# Changing the interface of a nanobody against a stress-response A/B barrel protein

The target is a stress-response A/B barrel domain-containing protein from Burkholderiales, possibly a single domain of it.

Target sequence: MTIRHVVLWRLHQPTEAERFAQELRSCAGIVPGMLGFEVAARSAHIDGSADVCLIASFADEAALRAYEQHPLHRRVSAALAPVRRERHAMDFEVPA

Starting nanobody, numbered sequentially rather than by an antibody scheme: EVQLVESGGGLVQAGGSLRLSCVASGIDISTSPMAWYRQPPGNERDWVATIGRLSTYYADSVKGRFTVSRDNAKNTLYLQMNSLEPEDTATYYCWDVKNKIWGQGTLVTVSS

Here is the predicted structure of the unmutated complex.
């Protein structure tokens, strides 16, 4: 069973969404078990309540935890903390 | 073919400096976050530094001593390593984050 990791952010300044997304992209591929990593800023012409979305896939729960504990992930998260207003996340199993 | 080729490794005395290069072919590194990793003898590959589109990040063990940079005209990533210590001994690899490509590595040995 793979793990899907979905995060939605609302930002203090929605105009920072593309900058926020570009910083997140630095974390792609940082652990061996990351099978997918997609980041998008909300498309301006499509209404929505969130500003940035991350969808990542992991081979197992251990790979997800390694990603969350990775030093680069911690530094990127710290750099983005003042920019984010809300963060909502869901991790769930999917068939391999 | 897409390749990353590291060079500039060698033997250096503690306190010395080296500059590593990573030349990319078949891809354009200007659009990708790029990273340096290192693998000490008998150990796992450790993250060293990442140069993103907007920001640059360093591992605590190298901050203030190492500087990552890139020259987009030469499609080349650099790692300037100063104040080298024996614990910096490792094979150094460049990593293209967007394209998921490793280089072949260049060995750095720091003697006391």

All structures and outcomes here are computational predictions, not experimental measurements.

## Step 1: Thr50His/Leu54Trp

Thr50His/Leu54Trp is predicted to be unfavorable for binding. Both positions lie in the binder's CDR2. In the parent, here the starting design, Thr50 rests against target Leu72, and Leu54 against the helical residues Arg19 and Glu23. With both side chains enlarged, the model cannot place the binder reliably. Crowding is plausible, but either change could be responsible.

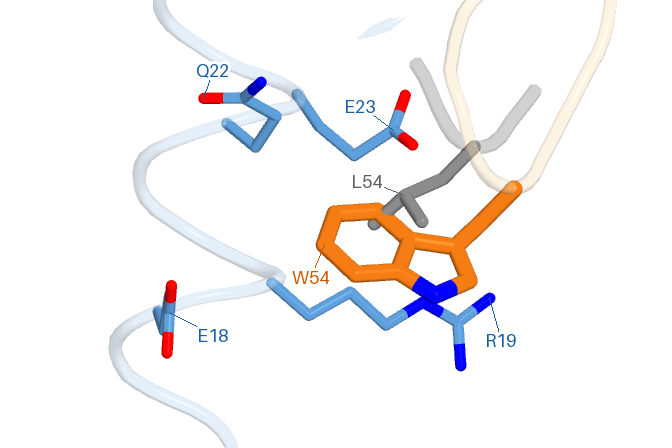
Leu54Trp near target Arg19, Gln22 and Glu23, with the old side chain gray, the new one orange and target residues blue. Only one of the repeated predictions is pictured each time, with dashes for its possible hydrogen bonds; the text goes by what most predictions agree on, which may be fewer bonds.

## Step 2: Leu54Glu

There is reason to expect that Leu54Glu weakens binding. A carboxylate might pair with target Arg19, but it would also sit near Glu23 and replace the leucine's nonpolar contact with both. No dependable complex emerges, which suggests that this spot prefers a hydrophobic group.

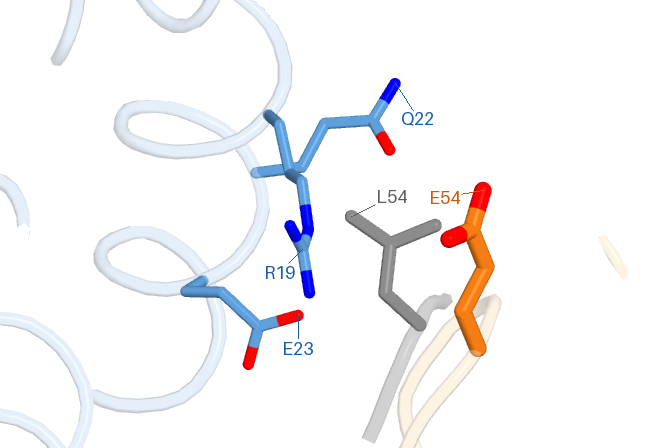
Leu54Glu, laid onto the parent's pose, beside target Arg19, Gln22 and Glu23.

## Step 3: Val97Gln

With Val97Gln, predicted affinity improves over the parent. The valine, in CDR3, simply touches target Ala28, whereas the longer, polar glutamine hydrogen-bonds to the backbone of Ser26 and Ala28.

Other contacts adjust too. Binder Tyr37 gains a hydrogen bond to target His70, binder Lys100 gains one to the backbone of target Met34, and Leu54 trades its contact with Glu23 for Gln22. The added hydrogen bonds probably contribute to the gain. This variant becomes the parent.

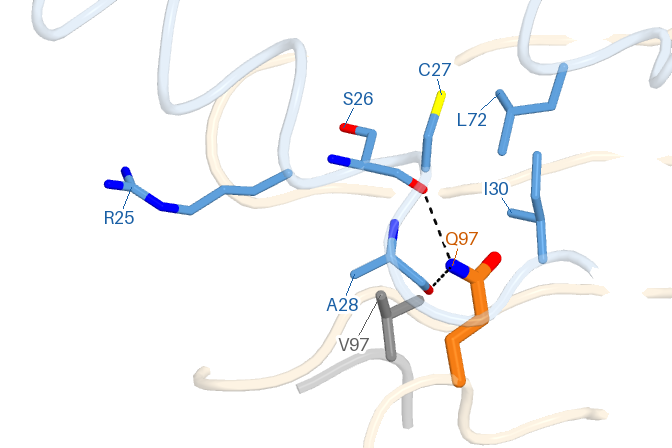
Val97Gln with target Arg25, Ser26, Cys27 and Ala28.

## Step 4: Thr50Tyr/Tyr57Glu

The Thr50Tyr/Tyr57Glu variant is predicted to bind far less tightly than the parent, and its placement is uncertain. Tyr57, in CDR2, normally bridges two helical stretches of the target: it hydrogen-bonds to Glu23 and lies against Leu72, Arg75 and Val76. Glutamate removes the ring and brings a negative charge toward Glu23. That looks costly, although a bulky Tyr50 beside target Leu72 may add to the damage.

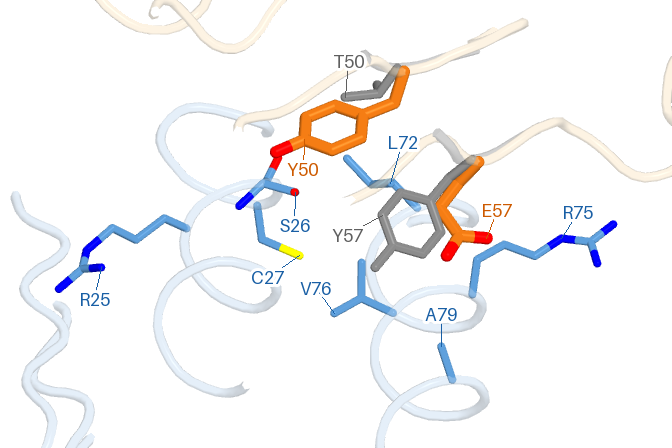
Thr50Tyr/Tyr57Glu, laid onto the parent's pose, near target Ser26, Leu72, Arg75 and Val76.

## Step 5: Pro33Ser/Ser55Arg

Pro33Ser/Ser55Arg is strongly unfavorable for predicted binding. In the parent, Pro33 of CDR1 touches target Ser26, and Ser55 of CDR2 hydrogen-bonds to Glu23. Arginine complements that glutamate in charge, but may be too long for a space that serine fills. The variant has no reliable docking geometry, and the two effects cannot be separated.

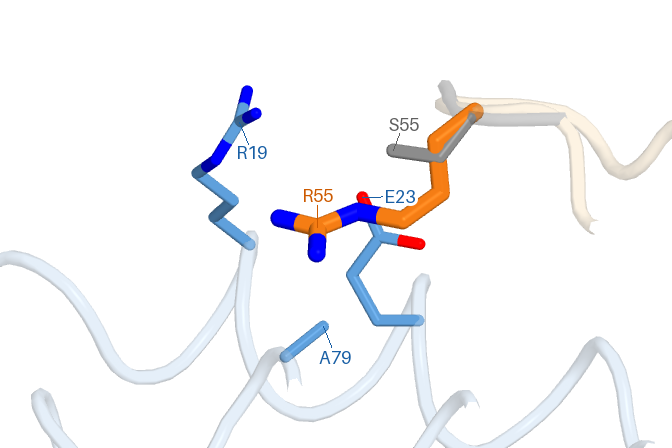
Ser55Arg, laid onto the parent's pose, with target Arg19, Glu23 and Ala79.

## Step 6: Arg53Phe

We can expect Arg53Phe to make binding weaker. Arg53, in CDR2, only grazes target Gln22, yet with phenylalanine there the model no longer settles on a convincing complex. So marginal a contact does not explain the loss.

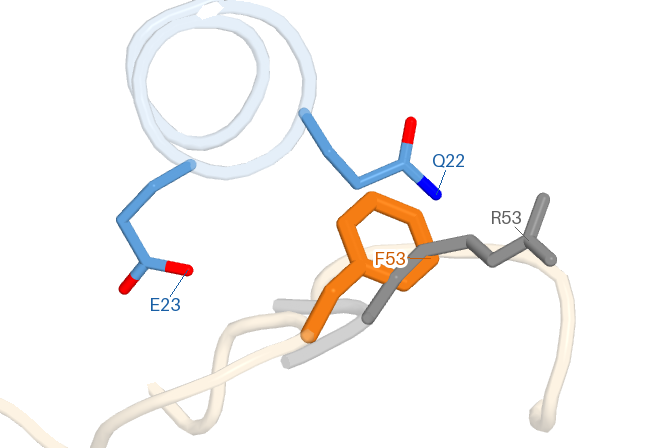
Arg53Phe beside target Gln22 and Glu23.

## Step 7: Tyr57Ile

Predicted affinity falls sharply with Tyr57Ile, and the binding mode becomes uncertain. Here the binder's tyrosine is changed alone. Isoleucine remains hydrophobic, but it cannot hydrogen-bond to target Glu23 and has no broad face to lay against Leu72, Arg75 and Val76. The site appears to need the ring, the hydroxyl or both.

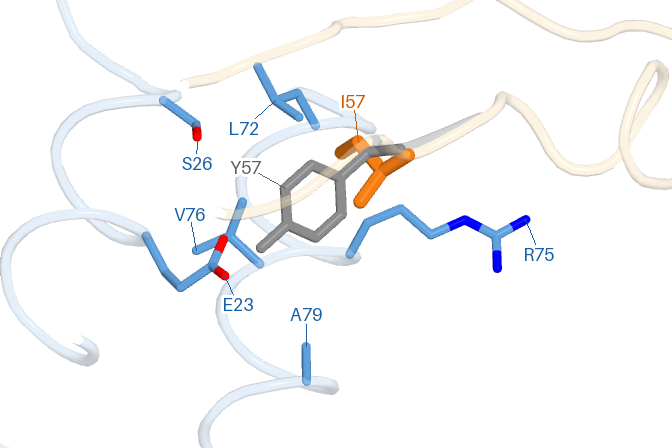
Tyr57Ile, laid onto the parent's pose, among target Glu23, Leu72, Arg75 and Val76.

## Step 8: Ser55Gly

The Ser55Gly variant is expected to bind much less tightly than the parent. No trustworthy pose is found, and glycine can hardly be causing a clash. Removing the side chain may disrupt the hydrogen bond to target Glu23, or loosen the CDR2 turn that presents it. Small size alone is not enough here.

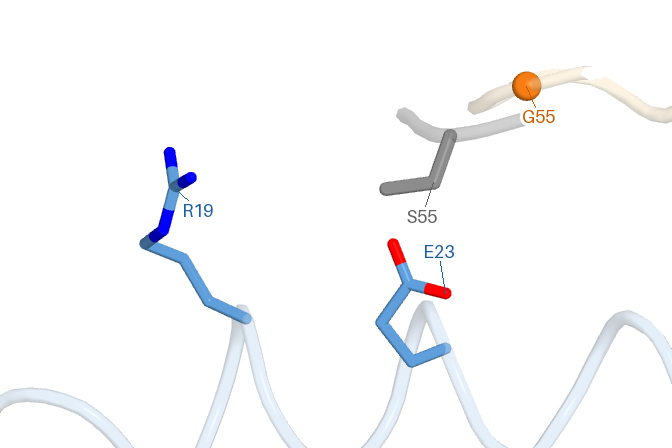
Ser55Gly near target Arg19 and Glu23.

## Step 9: Thr50Leu/Arg53Thr

Thr50Leu/Arg53Thr is unfavorable for binding in the prediction. Leucine might seem a good partner for target Leu72, which Thr50 touches, and shortening Arg53 risks only a glancing contact with Gln22. Still, the binder cannot be placed with confidence. Each larger residue tried at position 50 has accompanied a loss, but always alongside another change, so limited room there is only a suspicion.

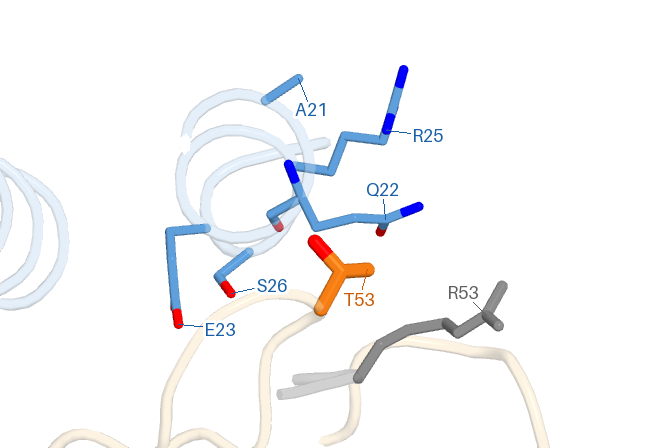
Arg53Thr, laid onto the parent's pose, near target Gln22, Glu23 and Arg25.

## Step 10: Ser55Asn/Gln97Trp

There is reason to expect much weaker binding from Ser55Asn/Gln97Trp. Asparagine is polar but may not reproduce the serine's geometry at target Glu23. Tryptophan replaces the amide that bonds to the backbone of Ser26 and Ala28 with a large, rigid ring system. With both sites disturbed and no reliable structure, the cost cannot be apportioned.

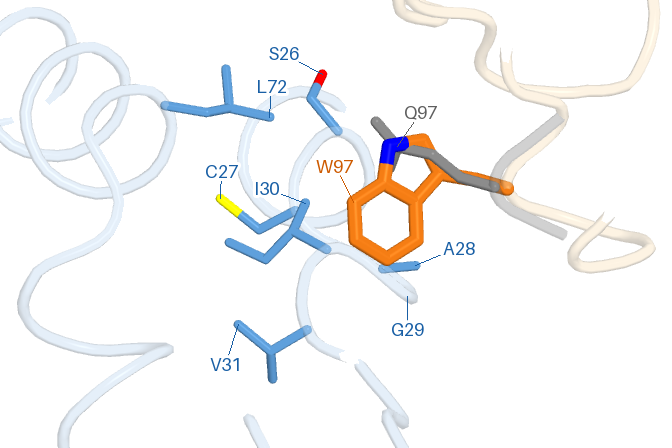
Gln97Trp, laid onto the parent's pose, near target Ser26, Ala28 and Ile30.

## Step 11: Pro33Val

Pro33Val raises predicted affinity over the parent. Valine keeps the proline's contact with target Ser26. Elsewhere, binder Leu54 regains its contact with Glu23, while Lys100 loses its bond to the backbone of target Met34. Replacing proline may let CDR1 settle more comfortably, though the contacts give no clear explanation. Val33 is carried forward with Gln97.

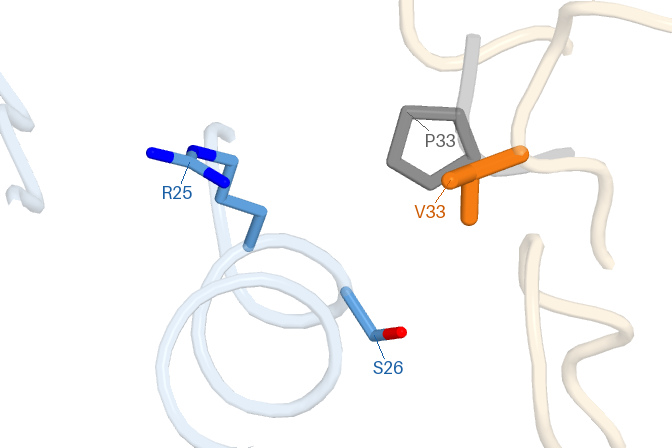
Pro33Val beside target Arg25 and Ser26.

## Step 12: Tyr57Glu/Gln97Ser

The Tyr57Glu/Gln97Ser variant is modelled as binding far less tightly than the parent, without a well-defined pose. Glutamate again removes the ring that bridges target Glu23 and the Leu72 helix. Serine is probably too short to keep the glutamine's bonds to the backbone of Ser26 and Ala28. Both Glu57 variants fare badly, though neither isolates that change.

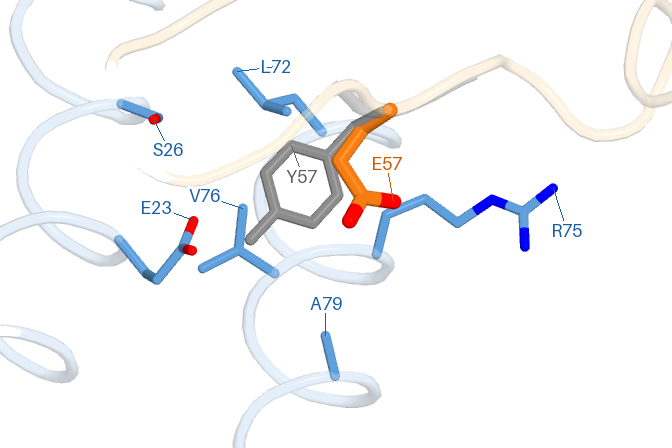
Tyr57Glu, laid onto the parent's pose, with target Glu23, Leu72, Arg75 and Val76.

## Step 13: Leu54Ile/Tyr57Gly

Leu54Ile/Tyr57Gly is predicted to be highly unfavorable for binding. Isoleucine modestly reshapes the side chain lying against target Arg19, Gln22 and Glu23, while glycine removes the tyrosine side chain entirely. The complex cannot be modelled reliably. Given step 7, the missing tyrosine is the likelier cause, and we learn little about Ile54.

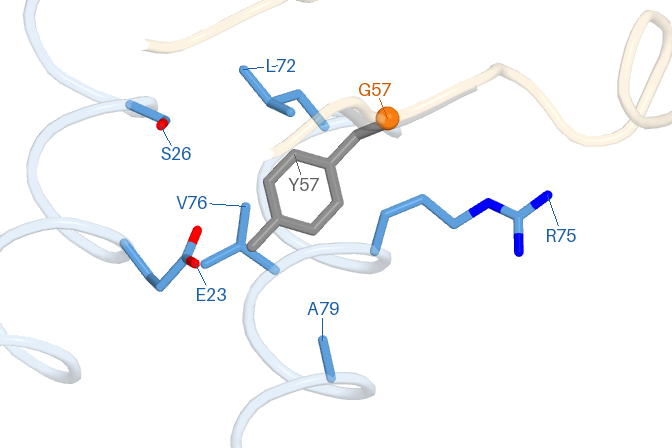
Tyr57Gly, laid onto the parent's pose, facing target Glu23, Leu72, Arg75 and Val76.

## Step 14: Leu54Phe

Binding is expected to be weaker with Leu54Phe. The binder still docks, and phenylalanine meets the same target residues as leucine: Arg19, Gln22 and Glu23. In this pose the larger ring finds no new partner and may fit less well, but the contacts alone do not account for the drop.

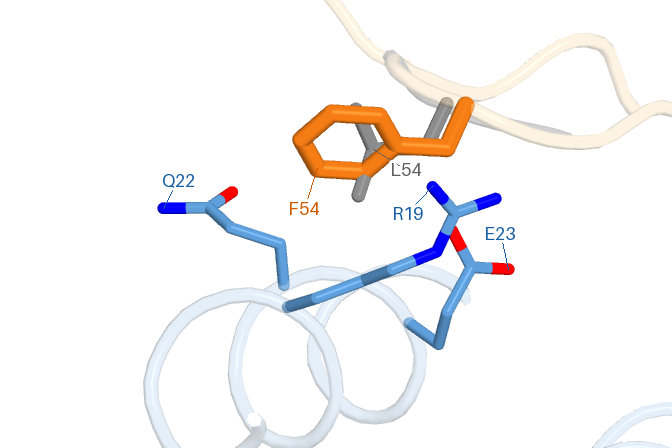
Leu54Phe against target Arg19, Gln22 and Glu23.

## Step 15: Ser55Leu/Tyr57Leu

With Ser55Leu/Tyr57Leu, predicted affinity drops far below the parent's, and no credible pose remains. Both original residues hydrogen-bond to target Glu23, and leucine side chains offer that carboxylate no donor. Leu57 also lacks the flat ring that covers Leu72, Arg75 and Val76. The result agrees with the single changes at both positions.

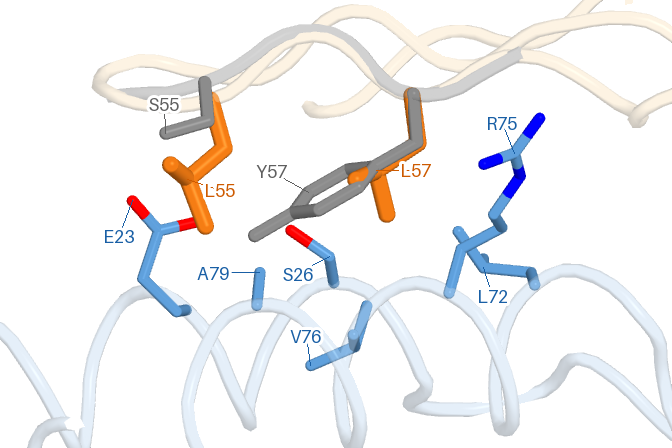
Ser55Leu/Tyr57Leu, laid onto the parent's pose, around target Glu23, Leu72 and Val76.

## Step 16: Arg53Phe/Leu54Phe

The Arg53Phe/Leu54Phe variant is predicted to bind far more tightly than the parent, in a shifted pose. Arg53 touched only target Gln22, whereas Phe53 lies against Arg19 and Gln22. Leu54 rested on Arg19, Gln22 and Glu23, whereas Phe54 reaches between the helices to meet Glu16, Arg19, Phe20, Glu23, Leu80 and Val83. Both phenylalanines also hydrogen-bond to Glu23 through the backbone.

In the new pose, binder Thr31 and Val33 gain backbone hydrogen bonds to Gln22, and Val33 also leans against it. Framework Trp47 loses contact with target Pro71 and Arg75, and Thr50 leaves Leu72.

Each phenylalanine was unfavorable alone, although Phe53 was tried before Val33 was present. They appear to cooperate, with the shift letting Phe54 reach the hydrophobic patch of Phe20, Leu80 and Val83. Both are carried forward.

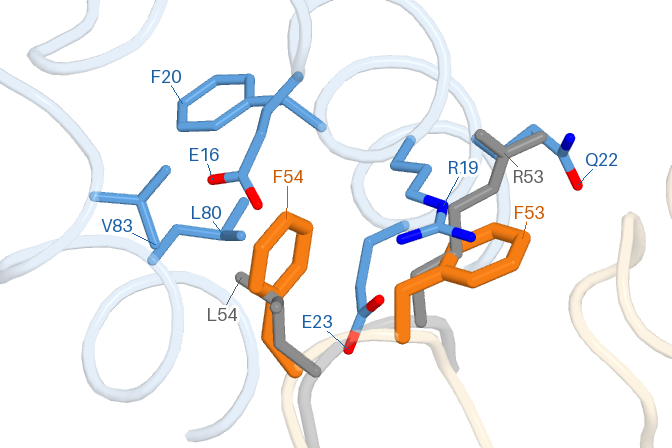
Arg53Phe/Leu54Phe, with the old binder laid onto the new pose, among target Arg19, Phe20, Gln22, Glu23, Leu80 and Val83.

## Step 17: Thr31Asn/Gln97Val

Thr31Asn/Gln97Val is favorable for predicted binding. In CDR1, Asn31 keeps the threonine's backbone hydrogen bond to target Gln22. In the shifted parent, Gln97 bonds to the backbone of Gln22 and touches Arg25. Valine gives up that bond and sits against Arg25 and Ser26, while binder Trp47 recovers its contact with Pro71.

Position 97 thus returns to its starting residue, perhaps because the advantage of glutamine belonged to the earlier pose. Neither change is isolated, however, and both are kept.

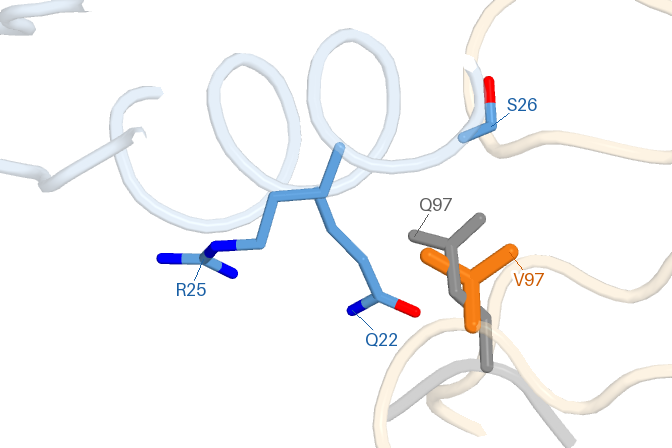
Gln97Val with target Gln22, Arg25 and Ser26.

## The resulting design

The design from step 17 is the best overall, with a confidently modelled interface and predicted binding far stronger than the start. Its net changes are Thr31Asn/Pro33Val/Arg53Phe/Leu54Phe.

Final sequence: EVQLVESGGGLVQAGGSLRLSCVASGIDISNSVMAWYRQPPGNERDWVATIGFFSTYYADSVKGRFTVSRDNAKNTLYLQMNSLEPEDTATYYCWDVKNKIWGQGTLVTVSS

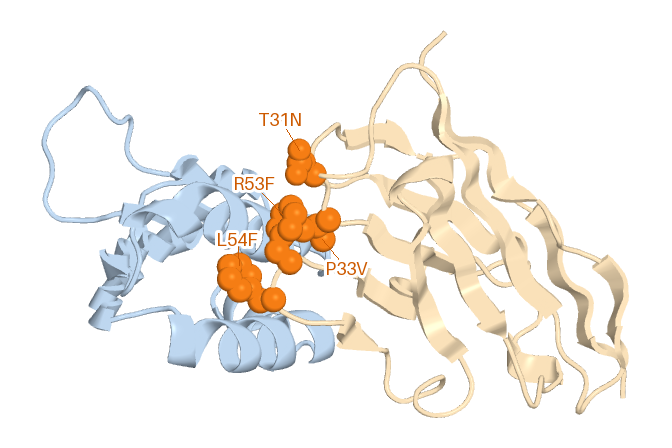
The whole final complex, with the target pale blue, the binder pale orange and side chains that differ from the start as orange spheres.

## What this target wants from a binder

The predictions favor a binder whose CDR2 spans the target's helical face and surrounds Glu23 with hydrogen bonds. Position 57 favors tyrosine, which bonds to Glu23 while covering Leu72, Arg75, Val76 and Ala79. Position 55 favors serine. Its final bond to Glu23 involves the backbone, so it may matter for loop shape too. Positions 53 and 54 favor phenylalanines as a pair, the first against Arg19 and Gln22 and the second reaching Phe20, Leu80 and Val83.

Around this core, binder Asn31 and Val33 make backbone bonds to Gln22, and the compact Val97 fits against Arg25 and Ser26, although its preference seems to depend on the pose. Binder Trp47 covers Pro71 and Leu72, while target Arg75 makes a backbone hydrogen bond with Tyr58 and a salt bridge with Asp60. These last contacts persist from the start but were never tested by substitution.

The predictions argue against replacing Tyr57 or Ser55, putting an acid at 54, or introducing either phenylalanine alone. More tentatively, they also discourage added bulk at 50.